A minibinder against a HicB-like antitoxin from Jonquetella

We start with a 70-residue minibinder that lay with its first and third helices against its target, a Jonquetella protein containing a HicB-like antitoxin domain. Every structure and every effect on binding here was a computational prediction, and none was measured.

The target sequence, possibly just one domain of the protein: MIYLFTATFTKNDVSGYNARVPDLPGCITTGKDLSDAIDQMKDAMALWLVTAEDEGLEIPTPTPQSLLHCTPDTICSVLKADTVLYRSQTDTRATRKNVSLPL

The starting design: QNSRLELRELRRELNEFLAALEKEPPSGKISEEAIKKFVKILSKLRKNKNFDENFAELFAEAVLEIIKKQ

Structure prediction before any mutation:
């Protein structure tokens, strides 16, 4: 399933970034820089959603980014997660030939 | 050493703990079982070189936010 949620990125005390998804409680990570924090959050968000799907948890409706408070100290960005794709990439059977996306 | 697998497994453990915490009935306090699991997860985080103290602080803050919503 494809999900879109806004992640927030804020500098931390150790020269890196803290990241969270406000709509997904405990969907958090850190990164050594913004690029790393974004990459880490893409994985963390996908895993959070996969866990919620497997456990039968209610997945919140995304809050529109226009309703989130984004100060100059906080970067807000919409991230996409595809749980079907994530499972395919992290399945132990991923060593089998994968189906490529049609172009 | 499969540190990437350990990272994903630990992150899954964090997610399952938070999901269980969300399912607890509102009582105004965290259960002893949840406190024990929380401490165990923090111990694992401090042993994993791919997590820093900043991440452990964020995780603790996320737990507190879930408790306050109850």
């Amino acid at each position: 399933m494809i999900y879109l949620f806004t992640a927030t990125f804020t500098k931390n005390d150790v020269s890196g970034y803290n990241a969270r998804v406000p709509d997904l409680p405990g969907c958090i990570t850190t990164g050594k820089d913004l690029s790393d924090a974004i990459d880490q959050m893409k994985d963390a968000m996908a895993l959070w959603l996969v866990t919620a799907e497997d456990e039968g948890l209610e997945i919140p409706t995304p809050t529109p980014q226009s309703l989130l408070h984004c100060t100059p100290d906080t970067i807000c960005s919409v991230l996409k997660a595809d749980t079907v794709l994530y499972r395919s990439q992290t399945d132990t059977r991923a060593t089998r030939k994968n189906v490529s996306l049609p172009l | 050493q499969n540190s990437r697998l350990e990272l994903r497994e630990l992150r899954r453990e964090l997610n399952e703990f938070l999901a269980a915490l969300e399912k607890e009935p509102p009582s105004g306090k965290i259960s002893e079982e949840a406190i024990k699991k929380f401490v165990k997860i923090l111990s694992k985080l401090r042993k994993n070189k791919n997590f820093d103290e900043n991440f452990a602080e964020l995780f603790a803050e996320a737990v507190l936010e879930i408790i306050k919503k109850q």

On the binder's first helix, R8 formed a salt bridge with target D43, hydrogen-bonded to Y86 and rested against T90. Binder R11 hydrogen-bonded to target T29 and the backbone of I28, and lay against A44 and L47. Further along, binder N15 met target W48 and T51, binder L18 met G26, and binder A19 and K23 both met L57.

The third helix faced the target's strands. Binder F55 covered target I28, T29 and T30, and binder L58 sat on N18 and I28. Binder N54 touched target N12, binder I66 touched P25, and binder E65 formed a salt bridge with R20.

Each step mutated the binder and was compared with the best version so far, which I will call the working design.

Step 1 combined R12D and K23T, and the predicted consequence for complex formation was a large loss. On the first helix, R12 had only grazed target L47, while K23 had leaned on L57. The variant could not be placed reliably on the target, so its new contacts were unknown. Both mutations removed a long, positive side chain, and their effects could not be separated.

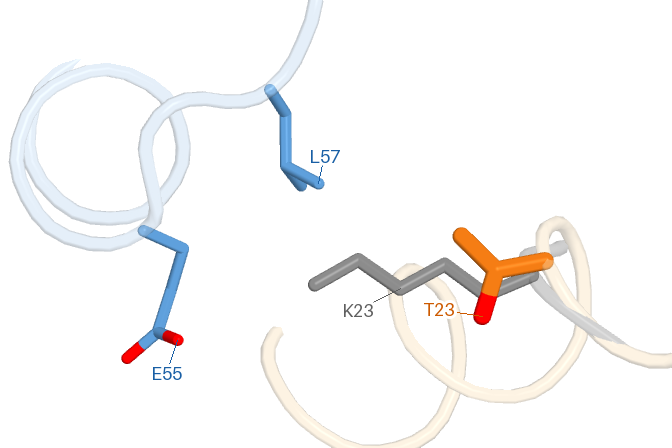
K23T near target E55 and L57, with the variant laid onto the earlier design's pose, the old side chain in gray, the new one in orange and target residues in blue. These views use one predicted model apiece and draw its polar contacts as dashes; only those that persist from model to model count as bonds in the text.

Step 2, F55E, likely disfavored complex formation by a wide margin. The phenylalanine had spread its ring over target I28, T29 and T30, and with glutamate there was no dependable pose. Presumably a charged group was a poor substitute for a ring covering the nonpolar parts of that strand.

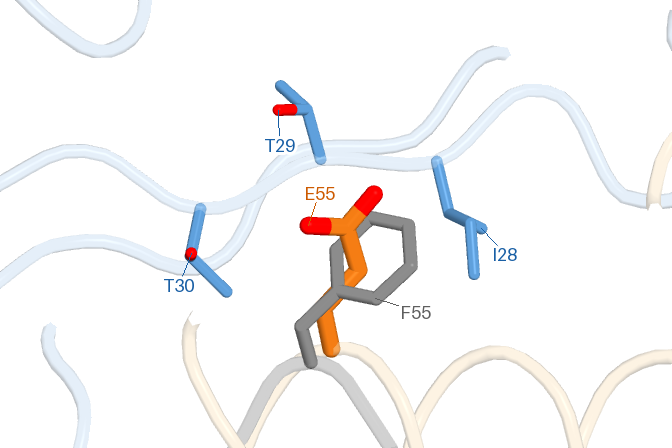
F55E beside target I28, T29 and T30, with the variant laid onto the earlier design's pose.

Step 3 paired R8D with K23E and was predicted to make the binder much less sticky toward the target. Its position was again uncertain. R8 had engaged target D43, Y86 and T90, and an aspartate would be both too short to do the same and repelled by D43. That was a plausible cause, but the lysine on target L57 had gone too.

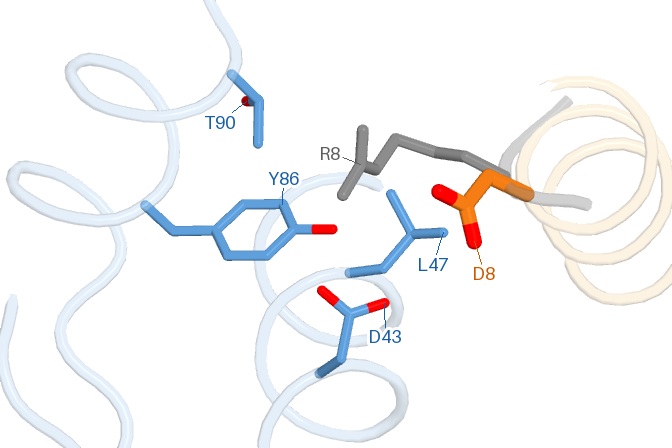
R8D among target D43, L47, Y86 and T90, with the variant laid onto the earlier design's pose.

In step 4, with L58I, the modelled interface bound about as well as before. Isoleucine lay against target N18 and I28, just as leucine had. The two are equal in size and similarly nonpolar, which probably explained the tolerance. The working design kept its leucine.

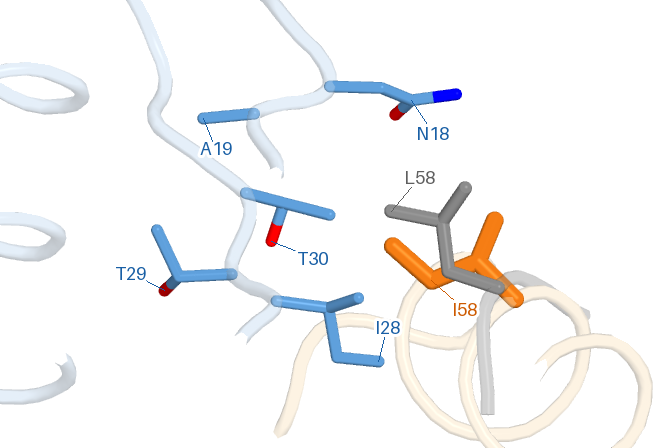
L58I with target N18, A19, I28, T29 and T30.

Step 5 tested K23E alone, and the variant was expected to fall short of the working design. The lysine had rested on target L57, whereas glutamate left the pose unresolved. Target E55 was nearby, so the charge reversal may have put two acids together. The loss was smaller than in step 3, suggesting that R8D had done damage of its own.

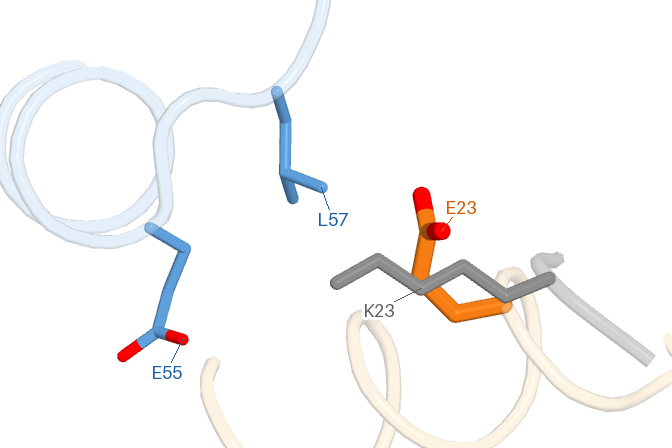
K23E near target E55 and L57.

Step 6 brought R12Y and D52A, with essentially no difference in predicted complex formation. Tyrosine turned a glancing contact with target L47 into real packing and also reached R93. Alanine, in the binder's loop before the third helix, brushed target T30 as the aspartate had. The extra contact yielded no net benefit, and neither mutation was kept.

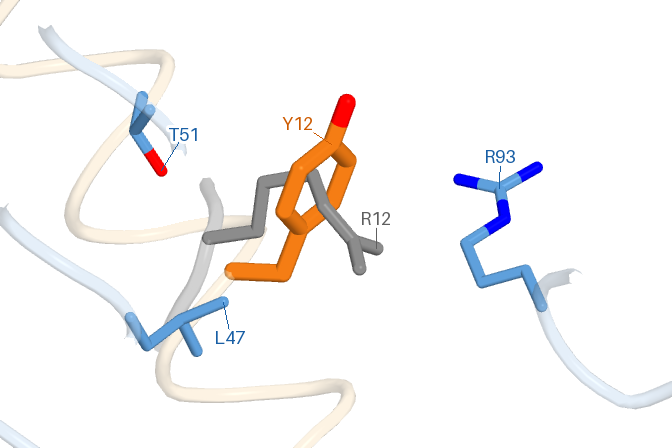
R12Y with target L47, T51 and R93.

Step 7, A62V on the third helix, likely worked against complex formation. Alanine had scarcely reached target G26. Valine pressed on I28, but binder I66, one turn along, lost its hold on target P25. The bulkier side chain may have propped that end of the helix away from the surface.

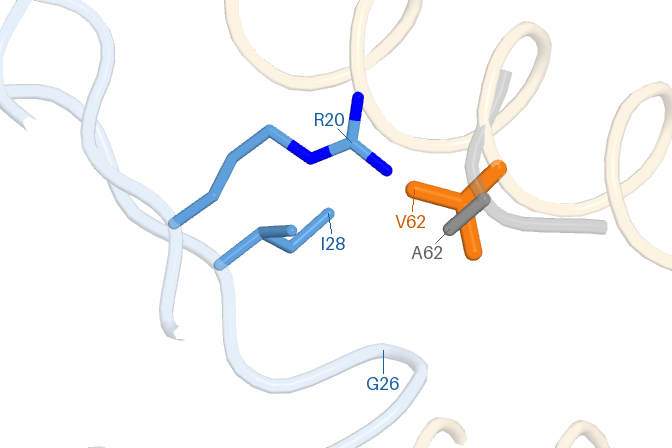
A62V with target R20, G26 and I28.

Step 8, K23S, left the binder far less sticky in the prediction. No trustworthy pose replaced the one in which lysine lay on target L57. Serine adds no negative charge, so repulsion could not be the whole story at this position. The lysine's length, its positive tip or both seemed to matter.

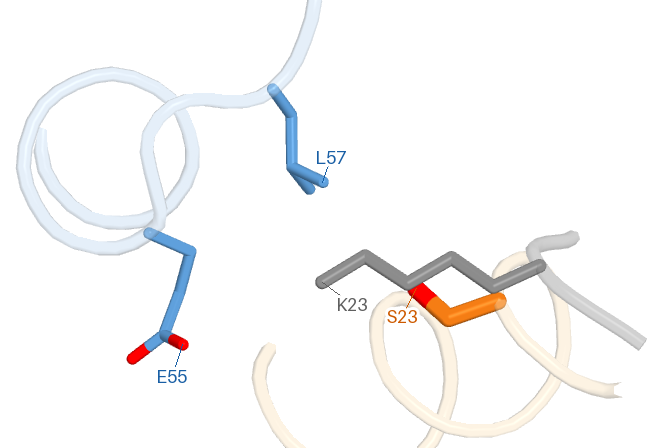
K23S near target E55 and L57.

For the F55Y and L58F variant of step 9, the interface was computed to bind much worse. These neighbors on the third helix had shared target I28, and once both were enlarged the binder had no well-defined placement. Crowding against the strands was a reasonable guess, though either the added hydroxyl or the new ring could have been responsible.

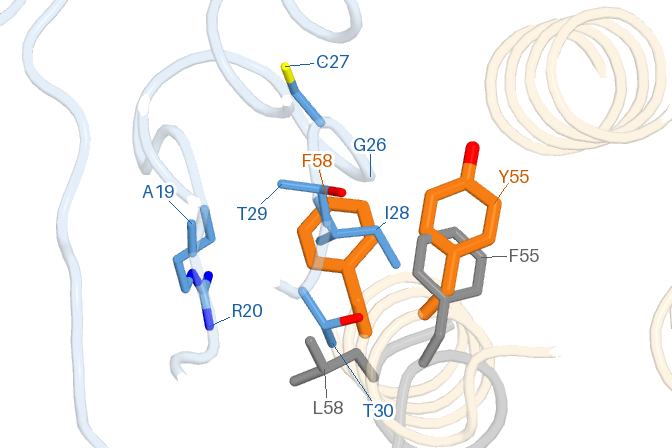
L58F and F55Y with target A19, R20, G26, C27, I28, T29 and T30, the variant laid onto the earlier design's pose.

Given R8L and L58N in step 10, the variant was expected to trail far behind the working design, and its pose was unreliable. Leucine could not reproduce the arginine's salt bridge to target D43 or hydrogen bond to Y86. Asparagine, meanwhile, put a polar amide where leucine had covered target I28. Either mismatch might have been enough.

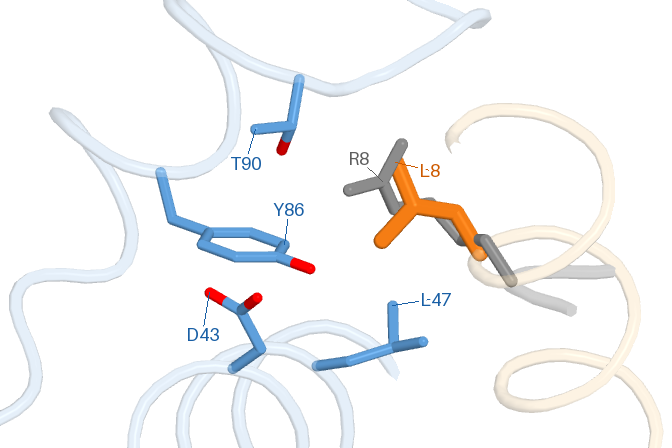
R8L with target D43, L47, Y86 and T90.

Step 11 joined L58F to F59M, and the computed result was a large loss of complex formation. L58 had sat on target N18 and I28, while F59 had only skimmed I28. The new contacts could not be established. A second setback involving L58F cast suspicion on a ring there, although that mutation had been accompanied both times.

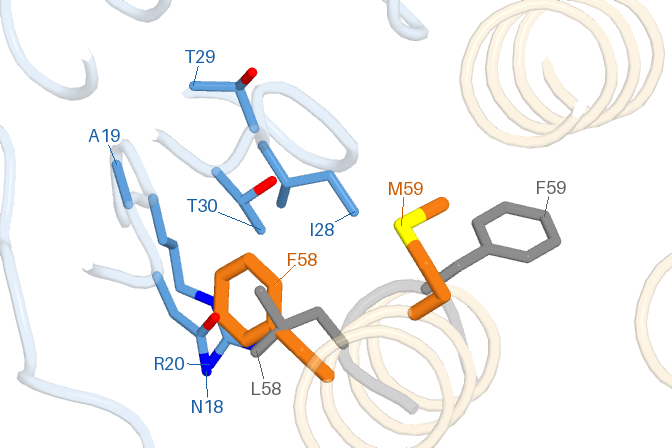
L58F and F59M with target N18, A19, R20, I28, T29 and T30.

Step 12, K23I, likely disfavored the complex strongly. Isoleucine might seem a natural partner for target L57, on which the lysine had packed, yet no convincing pose emerged. Nonpolar character alone was evidently insufficient. Like serine and glutamate, isoleucine lacks the combination of long reach and positive charge.

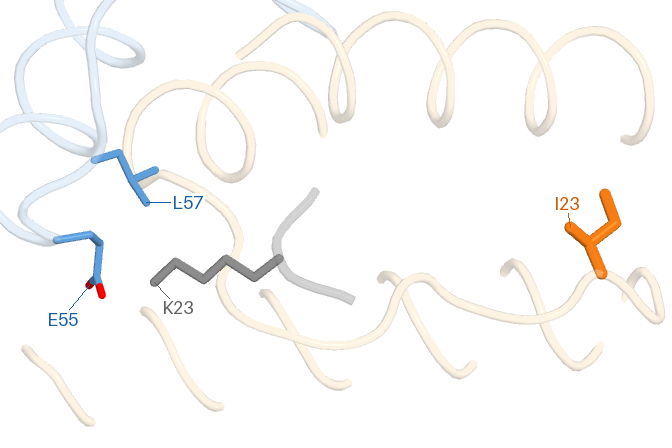
K23I near target E55 and L57, with the variant laid onto the earlier design's pose.

Step 13, D52E with L58I, was predicted to render the binder less sticky. The variant's placement was uncertain. Since L58I alone had been neutral, suspicion fell on D52E or on the combination. But D52 had made only marginal contact with target T30, so the contacts did not explain the loss.

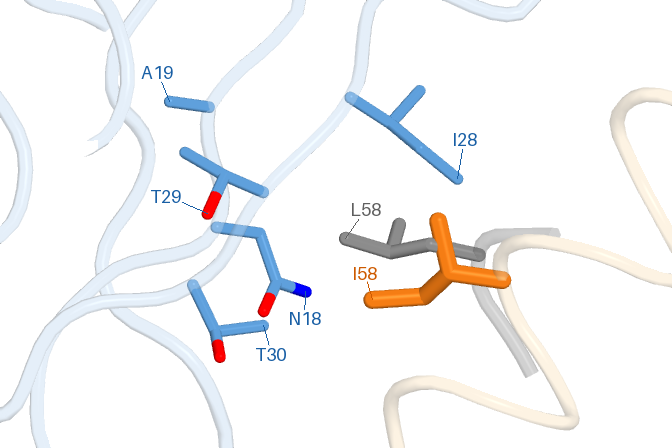
L58I beside target N18, A19, I28, T29 and T30.

With L7K and L58M in step 14, the modelled interface bound far better. On the first helix, L7 had had no consistent partner, and lysine now hydrogen-bonded to target Q40. Methionine kept the leucine's contacts with target N18 and I28, while binder F55 slipped off T30. The new hydrogen bond may have helped, as may methionine's flexible fit against the strands, but neither mutation was tested alone. Both went forward into the working design.

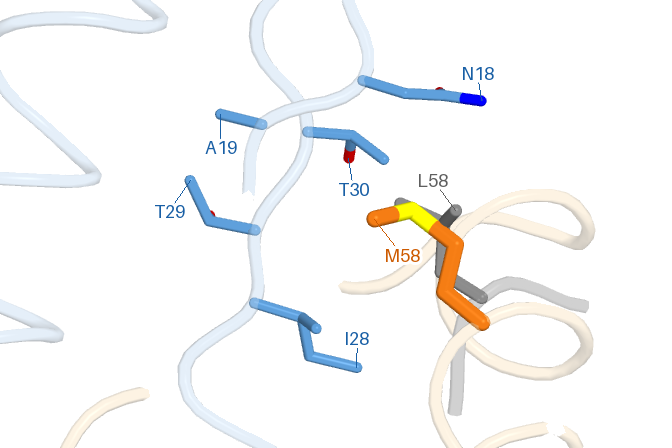
L58M with target N18, A19, I28, T29 and T30.

Given M58W in step 15, the variant was expected to fall well below this new working design. Tryptophan touched more of the target, adding A19 and T30 to N18 and I28, but the binder shifted. Binder R11 came off target L47, and binder D52 lost a hydrogen bond that it had by then formed with T30. The ring was apparently too large to fit without disturbing contacts elsewhere, in line with the suspicion about phenylalanine.

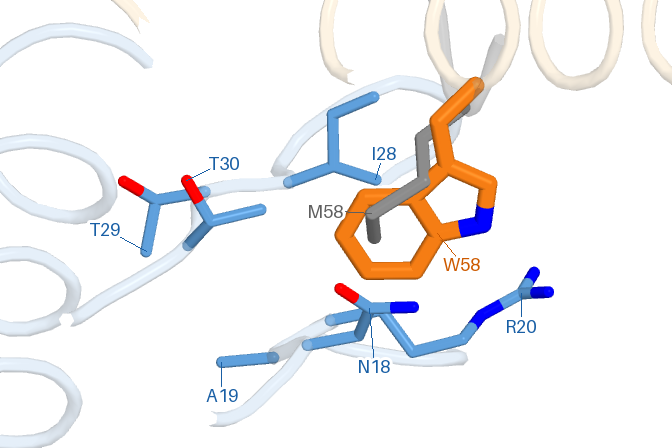
M58W with target N18, A19, R20, I28, T29 and T30.

Step 16 was N15Y, and its predicted consequence for complex formation was a gain. Asparagine had touched target W48 and T51 from the middle of the first helix. Tyrosine kept both contacts, added L47 and hydrogen-bonded to the backbone of A44. Binder R12 also settled against target T51, hydrogen-bonded to it and formed a salt bridge with D54. This stretch of target helix seemed to suit a broad ring with a polar tip. N15Y joined K7 and M58 in the working design.

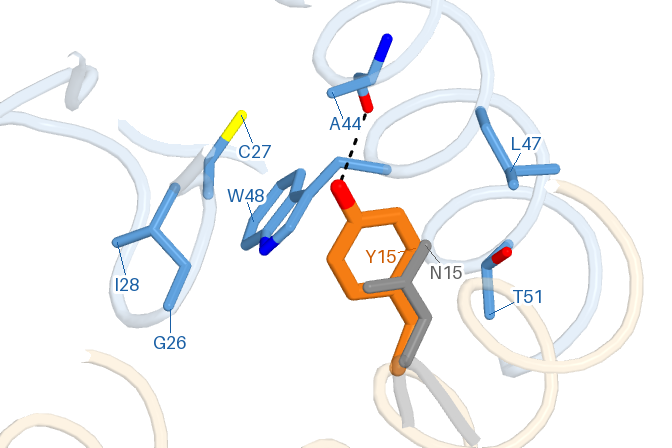
N15Y with target G26, C27, I28, A44, L47, W48 and T51.

Step 17 combined F55E with A62S, which likely disfavored complex formation. Glutamate lay against target T29 and T30 and hydrogen-bonded to both, but gave up the phenylalanine's contact with I28. Serine only brushed target G26 and I28, and binder F59 now packed against I28. The new hydrogen bonds may not have repaid the loss of the ring, though the serine could have contributed.

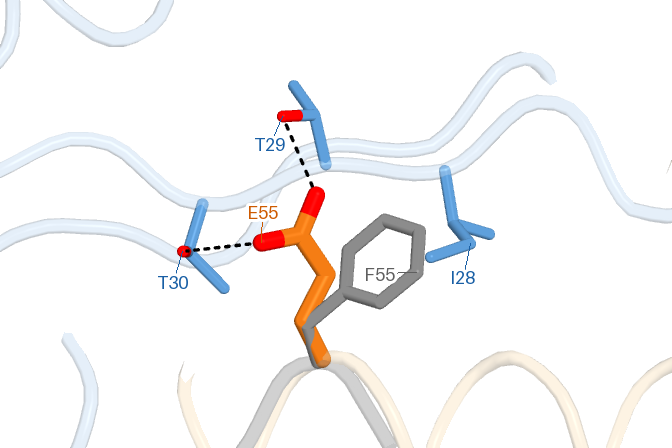
F55E with target I28, T29 and T30.

In step 18, with L18I and F55E, the interface was predicted to bind worse. Glutamate again traded target I28 for T29 and T30, hydrogen-bonding only to T29, and binder F59 again met I28. Isoleucine merely grazed target P25 and G26, where leucine had rested firmly on G26. Binder A19 and K23 lost target L57, and K23 also came off target E55, although binder E22 picked up L57. Either mutation could have been at fault, but every variant carrying F55E had lost ground.

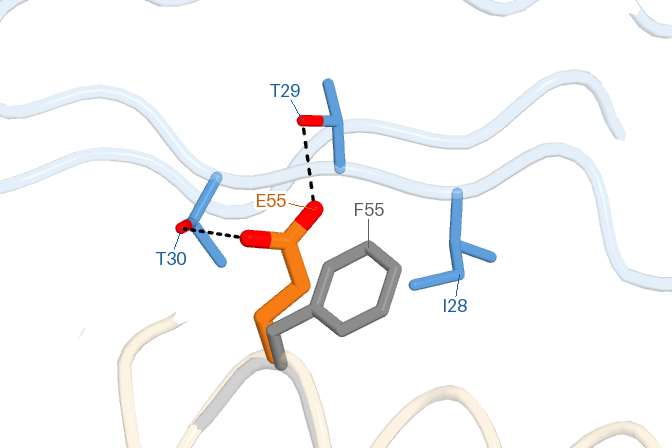
F55E against target I28, T29 and T30.

The best design overall was therefore the one from step 16, carrying L7K, N15Y and L58M. It was predicted to bind far better than the starting design, and its interface was modelled with confidence.

Its sequence: QNSRLEKRELRRELYEFLAALEKEPPSGKISEEAIKKFVKILSKLRKNKNFDENFAEMFAEAVLEIIKKQ

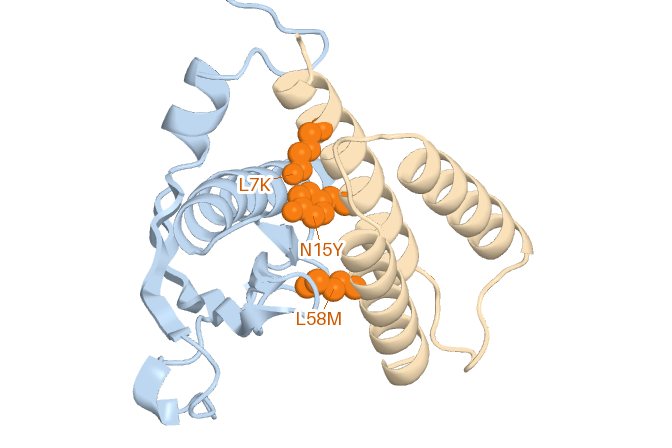
The whole final complex, with the target in pale blue, the binder in pale orange and the side chains that differ from the start as orange spheres.

So what did this target want from a binder? Along the first helix, the predictions favored long, positive side chains facing its acidic and polar surface. In the final model, binder R8 paired with target D43, R12 with D54 and K23 with E55, the lysine also covering L57. Binder R11 held target I28 and T29 through hydrogen bonds, and K7 reached Q40, although K7's benefit was never separated from that of M58. Among these sat the clearest single improvement, a tyrosine at binder position 15 that covered target L47, W48 and T51 and bonded to the backbone of A44.

On the third helix, the predictions favored nonpolar side chains of the right size around target I28: phenylalanine at binder position 55, methionine or a similarly sized aliphatic residue at 58, and a small alanine at 62. They argued against replacing K23, giving up R8, putting an acid at 55, or crowding 58 with a ring or 62 with valine. Extra contacts were not enough in themselves, and the variants predicted to bind better were those that added them while leaving most of the existing interface in place.